Interviewer: The target is the UPF0122 protein H8S62_02485, from Eubacteriales.
Target sequence: MKNQAFRMALLFDFYGDMLTDRQKEFFDLYYNEDLSLSEIAENYGITRQGVRDVIVRAEGIMQELEDKTGIIRRFQRMQEQFSDIERAADGILAINSEHSYDSDIETLATEIKDAVSLMKQE
Starting binder, 80 residues: QNEEAEERLKELNEALEFLQRIAEEAREEEEEYEEEGDSEDAEEKLESLEDRHAKFIRNFKALYDREFLYELLSAIAKAQ

Predicted structure:
Amino acid sequence: MKNQAFRMALLFDFYGDMLTDRQKEFFDLYYNEDLSLSEIAENYGITRQGVRDVIVRAEGIMQELEDKTGIIRRFQRMQEQFSDIERAADGILAINSEHSYDSDIETLATEIKDAVSLMKQE
Amino acid sequence: QNEEAEERLKELNEALEFLQRIAEEAREEEEEYEEEGDSEDAEEKLESLEDRHAKFIRNFKALYDREFLYELLSAIAKAQ
């Protein structure tokens, strides 16, 4: 049951900037600030159903954005690819330390890990 | 392969067209809302929305290009 709320927050993190200001405000207040529909409605002088309609529209837009662009899926795939490269570099370090140690190999493999670590923070 | 490159380009163009349509719809909705209210900052809100959408689209293009490069690097790493 909480999987839907987590999914909506993830969509908002990636797609919130594509929403109108009103959609962003209501979505953020409802899902991130935990205000009730009634509290938002009172603050903005509109009906509870009016607030709900804005939030539902925002949810639909963000889901369609992921369906059409796949930015979240692509980001997750890239993180998996970074992990693959890190694992290979760790394997090189392990082999190097267990056999004929070469400090140049250690340096190069460590540089690869450092470069990938920076790419994961972007 | 030329066929795979053509498929990626078509996919990118379709996504960009969709993003432009969403941006246009959001702008139209914001314009209608601001017309109903008395807003001295209506022009600033529309410019901010347009700036966010332009930045989003630029970042999507950059992500698409970087994904291809990272797929190549990952394939090379697995071939070791």
Everything said here about structure or binding is computed, not measured at the bench. Step one makes three replacements in the binder: E29P, L63M and E71L. How does the trio fare?

Designer: Far behind the starting design in the prediction, so the start remains the working design. There, E29 on helix 1 hydrogen-bonds to the target's Q23 and pairs its charge with the target's R57. On helix 2, L63 rests against the target's I71 and M78, while E71 only grazes R77 and Q81. With all three replaced, the model settles on no trustworthy placement, so new contacts can't be read. Proline fits poorly inside a helix and has no charge to offer R57, which may contribute, but the three changes can't be separated.

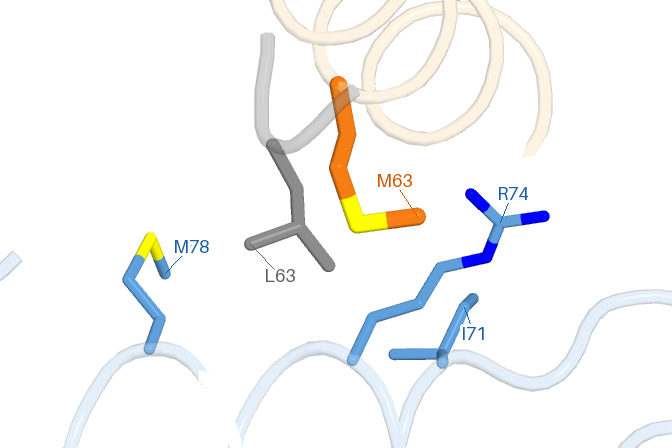
L63M beside the target's I71, R74 and M78, with the old side chain gray, the new one orange and the target blue. Each close-up shows one of several predicted models, with close polar atoms joined by dashes; only those that persist from model to model count as bonds in the text.

Interviewer: Step two stays on helix 1, with F18H and A23V together. What happens?

Designer: This pair comes out behind in the prediction, and the working design is unchanged. F18 lies across the target's E64, L65 and K68; H18 keeps only K68. Residue 23 has a slight contact with the target's M18 either way. Nearby, I22 trades M18 for E64, and E30 and L49 both gain T20. A plausible reason is that histidine, smaller and more polar than phenylalanine, covers this patch less well.

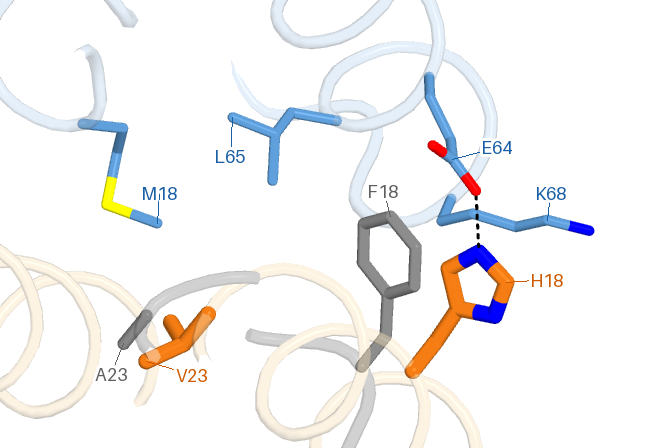
F18H and A23V near the target's M18, E64, L65 and K68.

Interviewer: In step three, two charged residues become tyrosines: E29Y on helix 1 and R52Y on helix 2. Where does that land?

Designer: The prediction puts it far behind, and nothing is carried forward. E29 has its partners Q23 and R57. R52 is busier: its side chain hydrogen-bonds to the backbone of the target's D17 and L19 and forms a salt bridge with D21, although the target's K24, also positive, is close by. No dependable pose emerges for the variant. The likely trouble is that tyrosine can't replace either charge, and both go at once.

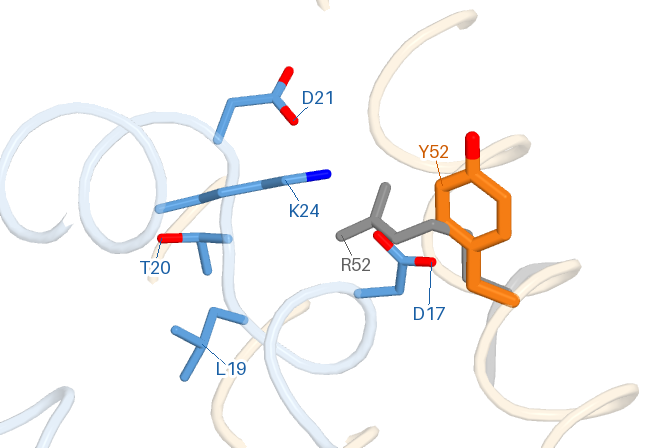
R52Y near the target's D17, L19, T20, D21 and K24.

Interviewer: Step four pairs G37E, late in helix 1, with L63F on helix 2. And the verdict?

Designer: Ahead in the prediction, so both replacements enter the working design. Residue 37 has no steady contact with the target before or after. F63 keeps L63's hold on the target's I71 and M78 and adds R74 and F75. Elsewhere, H53 gains a hydrogen bond to the backbone of D17, while R8 ends up near R74, two positive charges together. The larger aromatic ring probably fills this greasy patch better, though E37 arrived in the same step and its share is unknown.

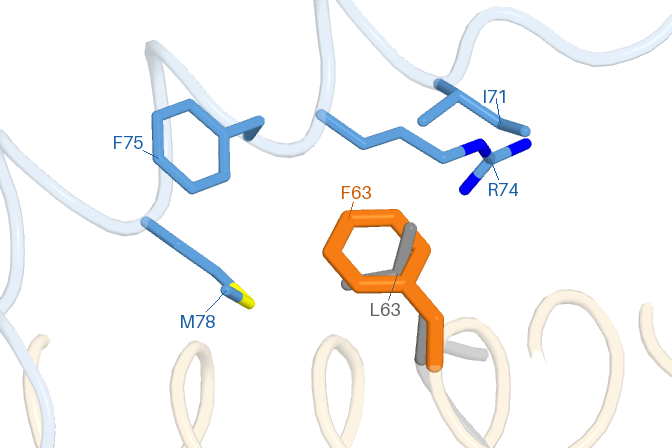
L63F beside the target's I71, R74, F75 and M78.

Interviewer: Step five brings E29D on helix 1, with L49S and F56Y on helix 2. What does the model make of them?

Designer: It places them far behind the working design, which stands. Y56 actually gains: it keeps the target's Y15, M18 and I71, adds F14 and D17, and hydrogen-bonds to the backbone of F14. S49 swaps a light touch on L19 and T20 for one on D21. D29, however, loses both Q23 and R57 and just brushes T20. Aspartate has the same charge as glutamate but is shorter, so lost reach is a reasonable suspect.

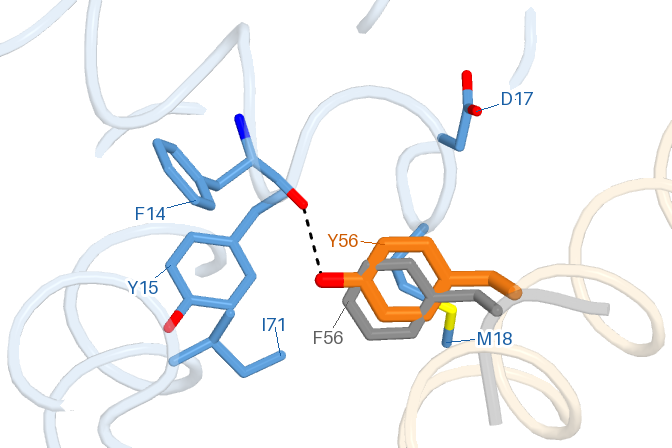
F56Y near the target's F14, Y15, D17, M18 and I71.

Interviewer: Step six puts a positive charge on helix 1 with L19R, and adds L73I on helix 2. Does the pair hold up?

Designer: No, it falls far behind in the prediction, and the working design keeps both leucines. L19 rests against the target's T69, whereas L73 has no steady target contact. The variant has no pose firm enough to interpret. Swapping a greasy side chain for a charged one at L19 may be what hurts, but L73I came along with it.

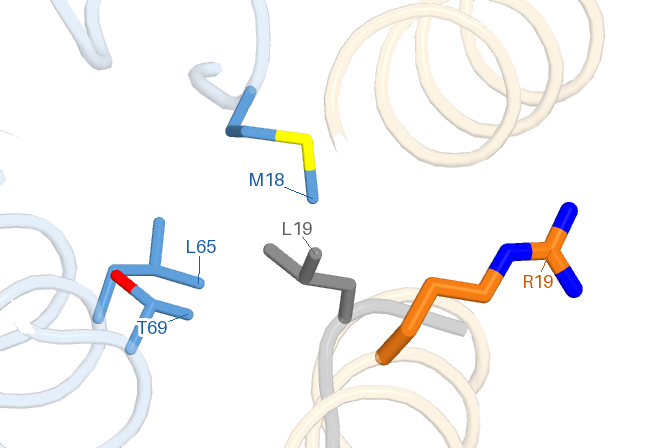
L19R near the target's M18, L65 and T69.

Interviewer: Step seven makes three replacements toward the end of the binder: H53L and Y70L on helix 2, and Q80N in the final loop. What is the result?

Designer: Far behind, as predicted, and none of them is kept. H53 contacts the target's M18 and hydrogen-bonds to the backbone of D17 and M18. Y70 spans M78, F82 and M119, and Q80 has no steady contact. Because the variant's placement is unreliable, the contacts don't show which replacement matters.

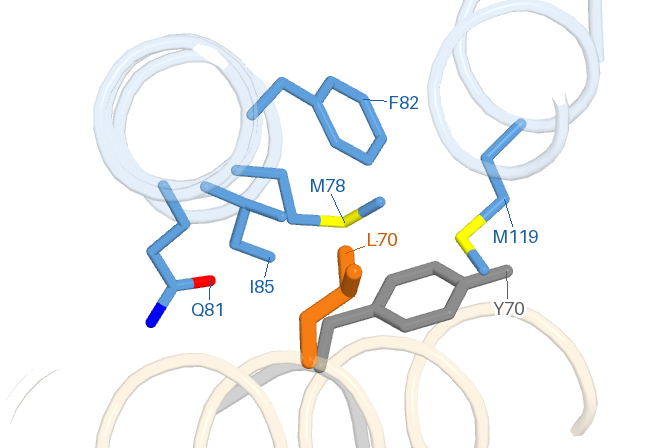
Y70L near the target's M78, Q81, F82, I85 and M119.

Interviewer: Step eight returns to R52Y, now joined by F56H, one helical turn further on. How does it do?

Designer: Again the prediction is far behind, and the working design stays put. R52 still has its salt bridge with the target's D21 and its hydrogen bonds to the backbone of D17 and L19. F56 sits among the target's Y15, M18 and I71. The variant gives no reliable pose. Losing the positive charge opposite D21 would fit both poor showings of R52Y, though it had a partner each time.

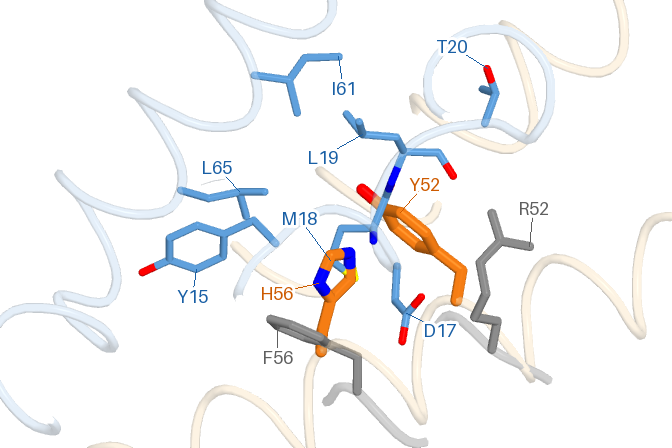
R52Y and F56H, laid onto the earlier design's pose, near the target's Y15, D17, M18, L19, T20, I61 and L65.

Interviewer: Step nine changes three places on helix 2: L49F, E67L and E71Q. Ahead or behind?

Designer: Far behind in the prediction; the working design doesn't change. In it, E67 forms salt bridges with the target's R74 and R77 and also lies against M78. E71 has its own salt bridge with R77, and L49 lightly meets L19 and T20. The model can't place the variant with confidence. Removing two negative charges that face arginines is a likely cost, shared to an unknown degree with L49F.

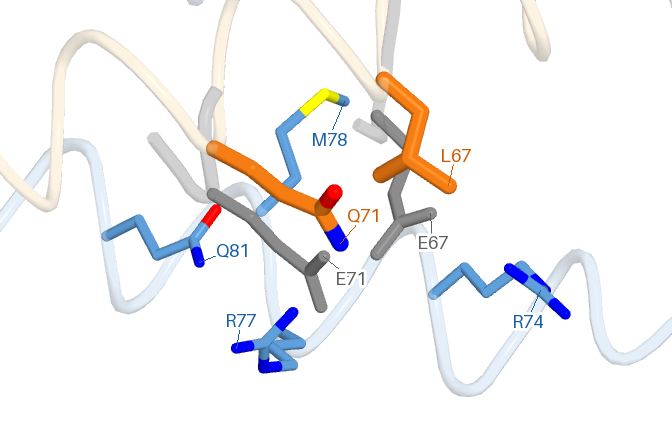
E67L and E71Q near the target's R74, R77, M78 and Q81.

Interviewer: Step ten changes neighbors on helix 1, F18W and L19Q. What follows?

Designer: The pair drops far behind in the prediction and is not carried forward. F18 covers the target's E64, L65 and K68, and L19 meets T69. No clear pose survives the double change. Glutamine is a polar stand-in for greasy leucine, which may count against it, but tryptophan's bulk could matter too, and the step can't tell them apart.

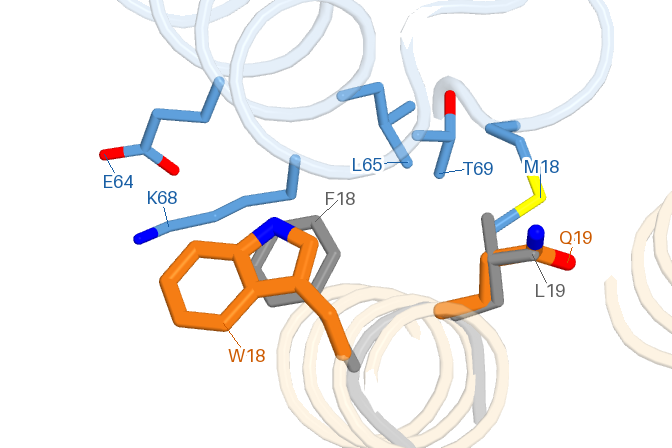
F18W and L19Q near the target's M18, E64, L65, K68 and T69.

Interviewer: Step eleven exchanges side chains on helix 2: F60I and L73F. Does the prediction move?

Designer: Barely: the two designs come out level, and the working design is retained. I60 keeps the target's I71 but gives up T69. Y64 compensates in part, gaining I71 and a hydrogen bond to the backbone of T69. F56 loses I71, and Y70 shifts from M78 to Q81. Residue 73 has no steady target contact in either form. Since both side chains at position 60 are greasy, a near tie is unsurprising.

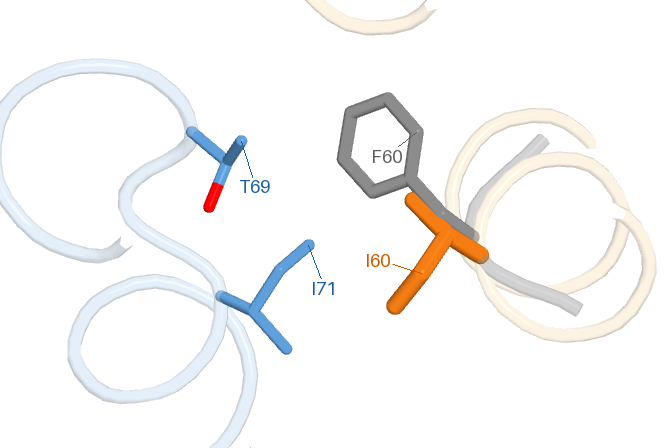
F60I beside the target's T69 and I71.

Interviewer: Step twelve makes two polar replacements, A26Q on helix 1 and Y64H on helix 2. How are they judged?

Designer: They come out ahead in the prediction, and both join the working design. A26 only skims the target's M18 and T20. Q26 lies against T20 and I61 and hydrogen-bonds to Q23 and to the backbone of M18. H64 trades tyrosine's packing on R74 for a hydrogen bond to it. E25 gains a salt bridge with R57, while H53 loses its bond to the backbone of D17. Glutamine's longer, polar side chain probably helps, but Y64H shares the step.

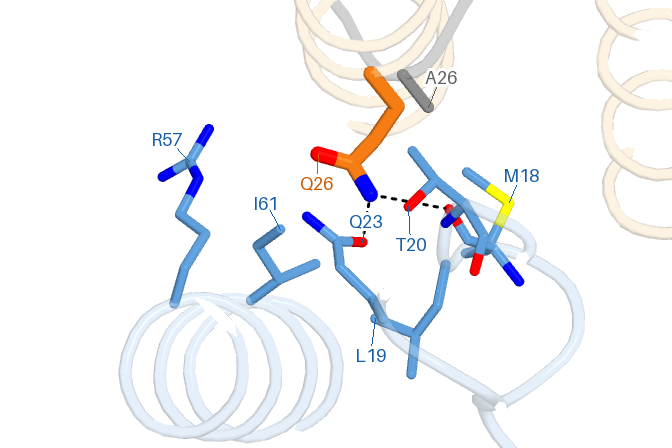
A26Q near the target's M18, L19, T20, Q23, R57 and I61.

Interviewer: Step thirteen takes that glutamine back out with Q26A, and adds Y33D on the same helix. What does this reveal?

Designer: It comes out behind in the prediction, so Q26 and Y33 stay. A26 returns to faint contact with the target's M18 and T20. D33, meanwhile, stays against R22 and gains a salt bridge with it, and E30 picks up D21. The lost glutamine contacts are the likelier cost, which agrees with step twelve without proving it.

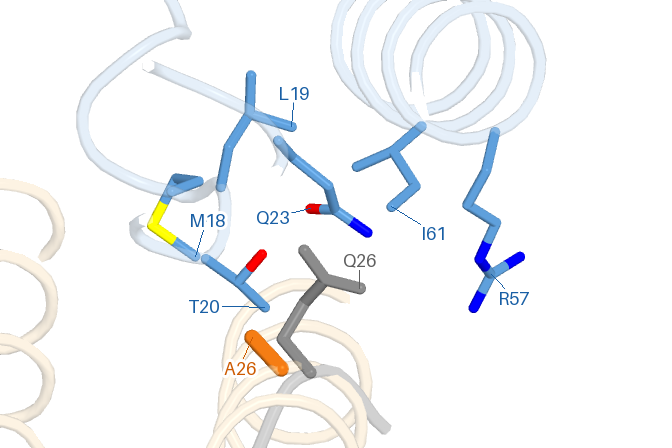
Q26A near the target's M18, L19, T20, Q23, R57 and I61.

Interviewer: In step fourteen, two contact residues turn greasy or stay so: F18M on helix 1 and R52L on helix 2. What is the outcome?

Designer: Another result far behind in the prediction, with the working design untouched. F18's cover over the target's E64, L65 and K68 and R52's salt bridge with D21 are both altered, and no dependable pose is left to read. Leucine has no charge for D21, which agrees with the earlier steps that replaced R52, though F18M may add to the loss.

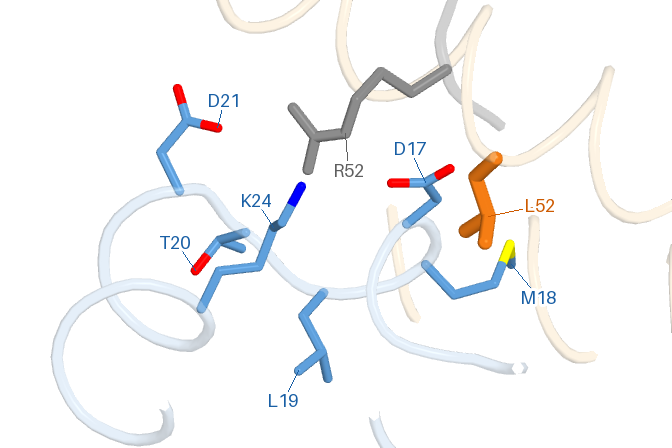
R52L, laid onto the earlier design's pose, near the target's D17, M18, L19, T20, D21 and K24.

Interviewer: Step fifteen tries two tryptophans, Y33W on helix 1 and F60W on helix 2. Do they earn a place?

Designer: Not by the prediction, which has them behind the working design. W33 still lies against the target's R22, and W60 still meets T69 and I71. The one contact that disappears is H64's hydrogen bond to R74. These contacts don't account for the drop in any convincing way.

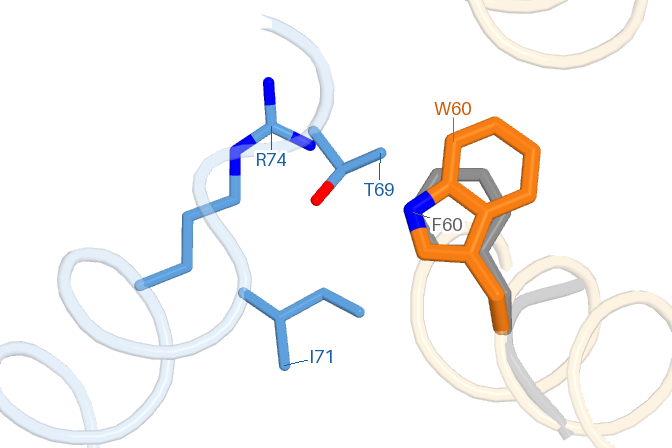
F60W near the target's T69, I71 and R74.

Interviewer: Step sixteen comes back to F18, this time as F18K, with L49M on helix 2. Where does it finish?

Designer: Behind, in the prediction, and neither replacement is kept. K18 retains only the target's K68, placing two positive charges side by side. M49 rests on T20 just as L49 does. I22 moves from M18 to E64. Repulsion between the lysines, with less greasy cover, is a sensible explanation, although L49M can't be ruled out.

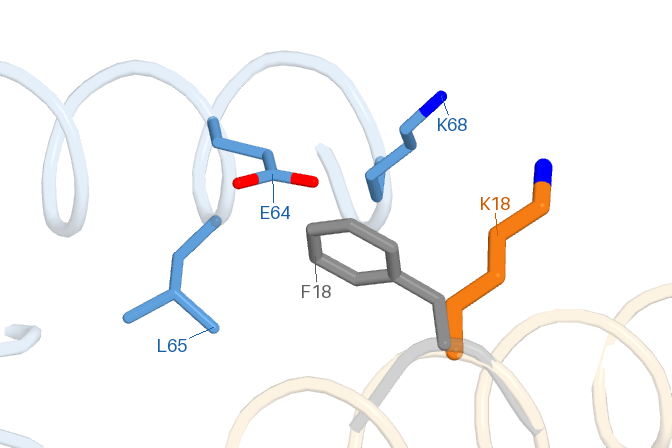
F18K near the target's E64, L65 and K68.

Interviewer: Step seventeen combines A15D and Y33D on helix 1 with Y70L on helix 2. Two of these have appeared before in other company. How do they fare now?

Designer: Together they come out ahead in the prediction, and all three enter the working design. A15 hardly meets the target, but D15 forms salt bridges with K68 and R74 and rests on T69. D33 adds a salt bridge with R22. L70 holds M78 and F82, gains Q81 and loses M119. There are costs: Q26 gives up its bond to the backbone of M18, and H64 its bond to R74. New acids facing positive target residues plausibly drive the gain, but Y70L isn't isolated.

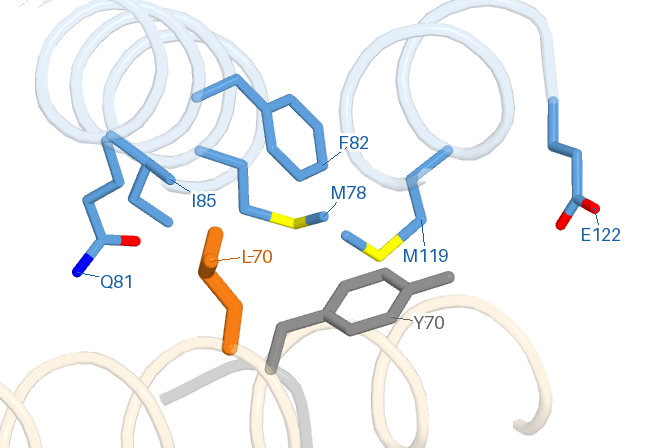
Y70L near the target's M78, Q81, F82, I85, M119 and E122.

Interviewer: Step eighteen tests H53L again, alongside E71Q, both on helix 2. Any change?

Designer: The prediction has it level with the working design, which is kept. L53 still touches the target's M18 but loses H53's hydrogen bond to that residue's backbone. Q26 regains its own bond there, which may offset the loss. E71 had only a faint touch on Q81, and Q71 has no steady contact.

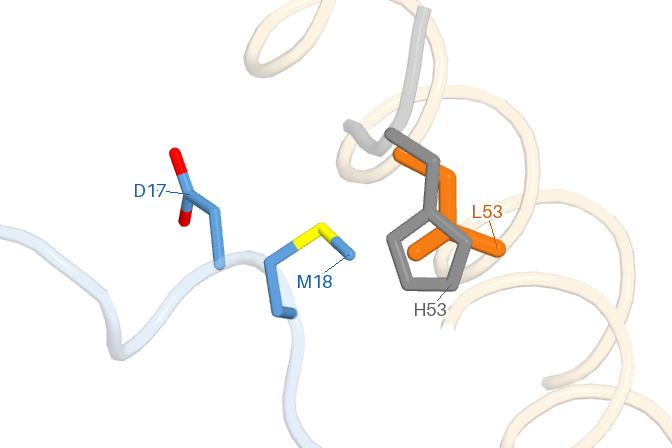
H53L beside the target's D17 and M18.

Interviewer: Step nineteen keeps H53L on trial and pairs it with I22V on helix 1. What does the model say?

Designer: Level once more in the prediction, so I22 and H53 remain. V22 holds the same target residues as I22, M18 and L65. L53 again gives up its hydrogen bond and Q26 again picks one up, while losing I61. Valine is only slightly smaller than isoleucine and equally greasy, which fits so small an effect.

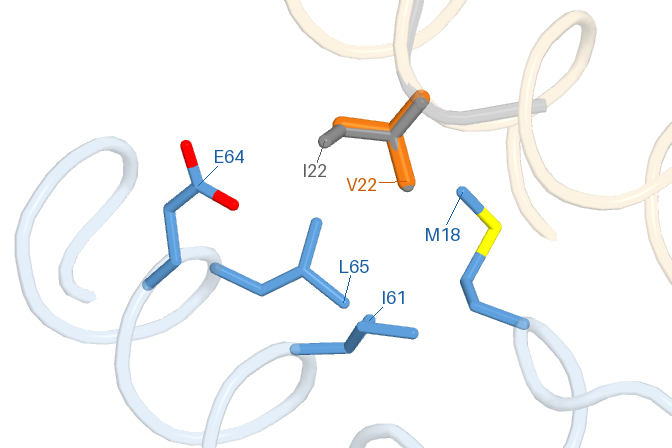
I22V near the target's M18, I61, E64 and L65.

Interviewer: The steps end there. Which design stands?

Designer: The one from step seventeen, predicted far ahead of the start. It carries G37E, L63F, A26Q, Y64H, A15D, Y33D and Y70L.
Final design: QNEEAEERLKELNEDLEFLQRIAEEQREEEEEDEEEEDSEDAEEKLESLEDRHAKFIRNFKAFHDREFLLELLSAIAKAQ

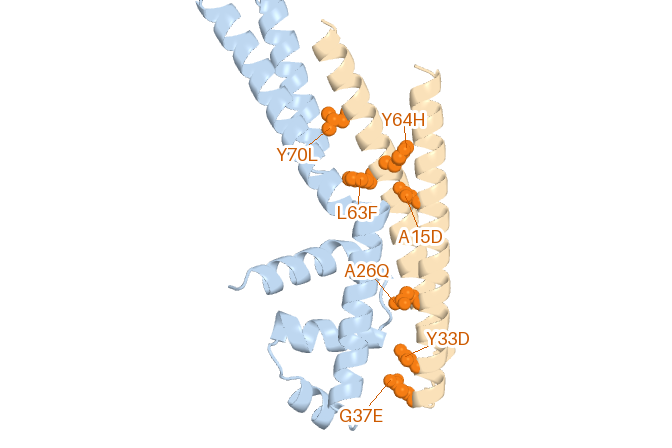
The whole final complex, target pale blue and binder pale orange, with the side chains that differ from the start as orange spheres.

Interviewer: What, then, does this target want from a binder?

Designer: The predictions favor two helices that match charge at the rim and grease in the middle. On helix 1, they favor acids facing the target's positive residues: D15 toward K68 and R74, E29 toward R57, and D33 toward R22. E29 seems to need its length as well as its charge, since proline, tyrosine and aspartate all fell far behind, always with partners. On helix 2, R52 should stay positive opposite D21; tyrosine and leucine both fell far behind there in the prediction, again in company. E67 is best kept acidic near R74, on the evidence of one mixed step.

Interviewer: And the greasy positions?

Designer: F18 is the clearest case for leaving a residue alone. Histidine, tryptophan, methionine and lysine all came out behind, though never alone, and no single property explains all four. L19 favors a greasy side chain over arginine or glutamine. At 63, phenylalanine looks good against I71, F75 and M78. F56 is best left as it is, even though tyrosine's extra contacts leave its poor showing unexplained. Position 60 tolerates isoleucine, while tryptophan came with a drop.

Interviewer: Where is there freedom, and what should be avoided?

Designer: I22 accepts valine, and H53 accepts leucine in the later design, with little predicted change. Leucine at 70 depends on its company: far behind in one step, part of the gain in another. Q26 is worth keeping for its polar contacts around Q23 and T20. The predictions warn most against removing charges that already have partners, setting lysine beside K68, and placing proline within helix 1. Because nearly every lesson comes from combined replacements, single changes would be the natural way to test them.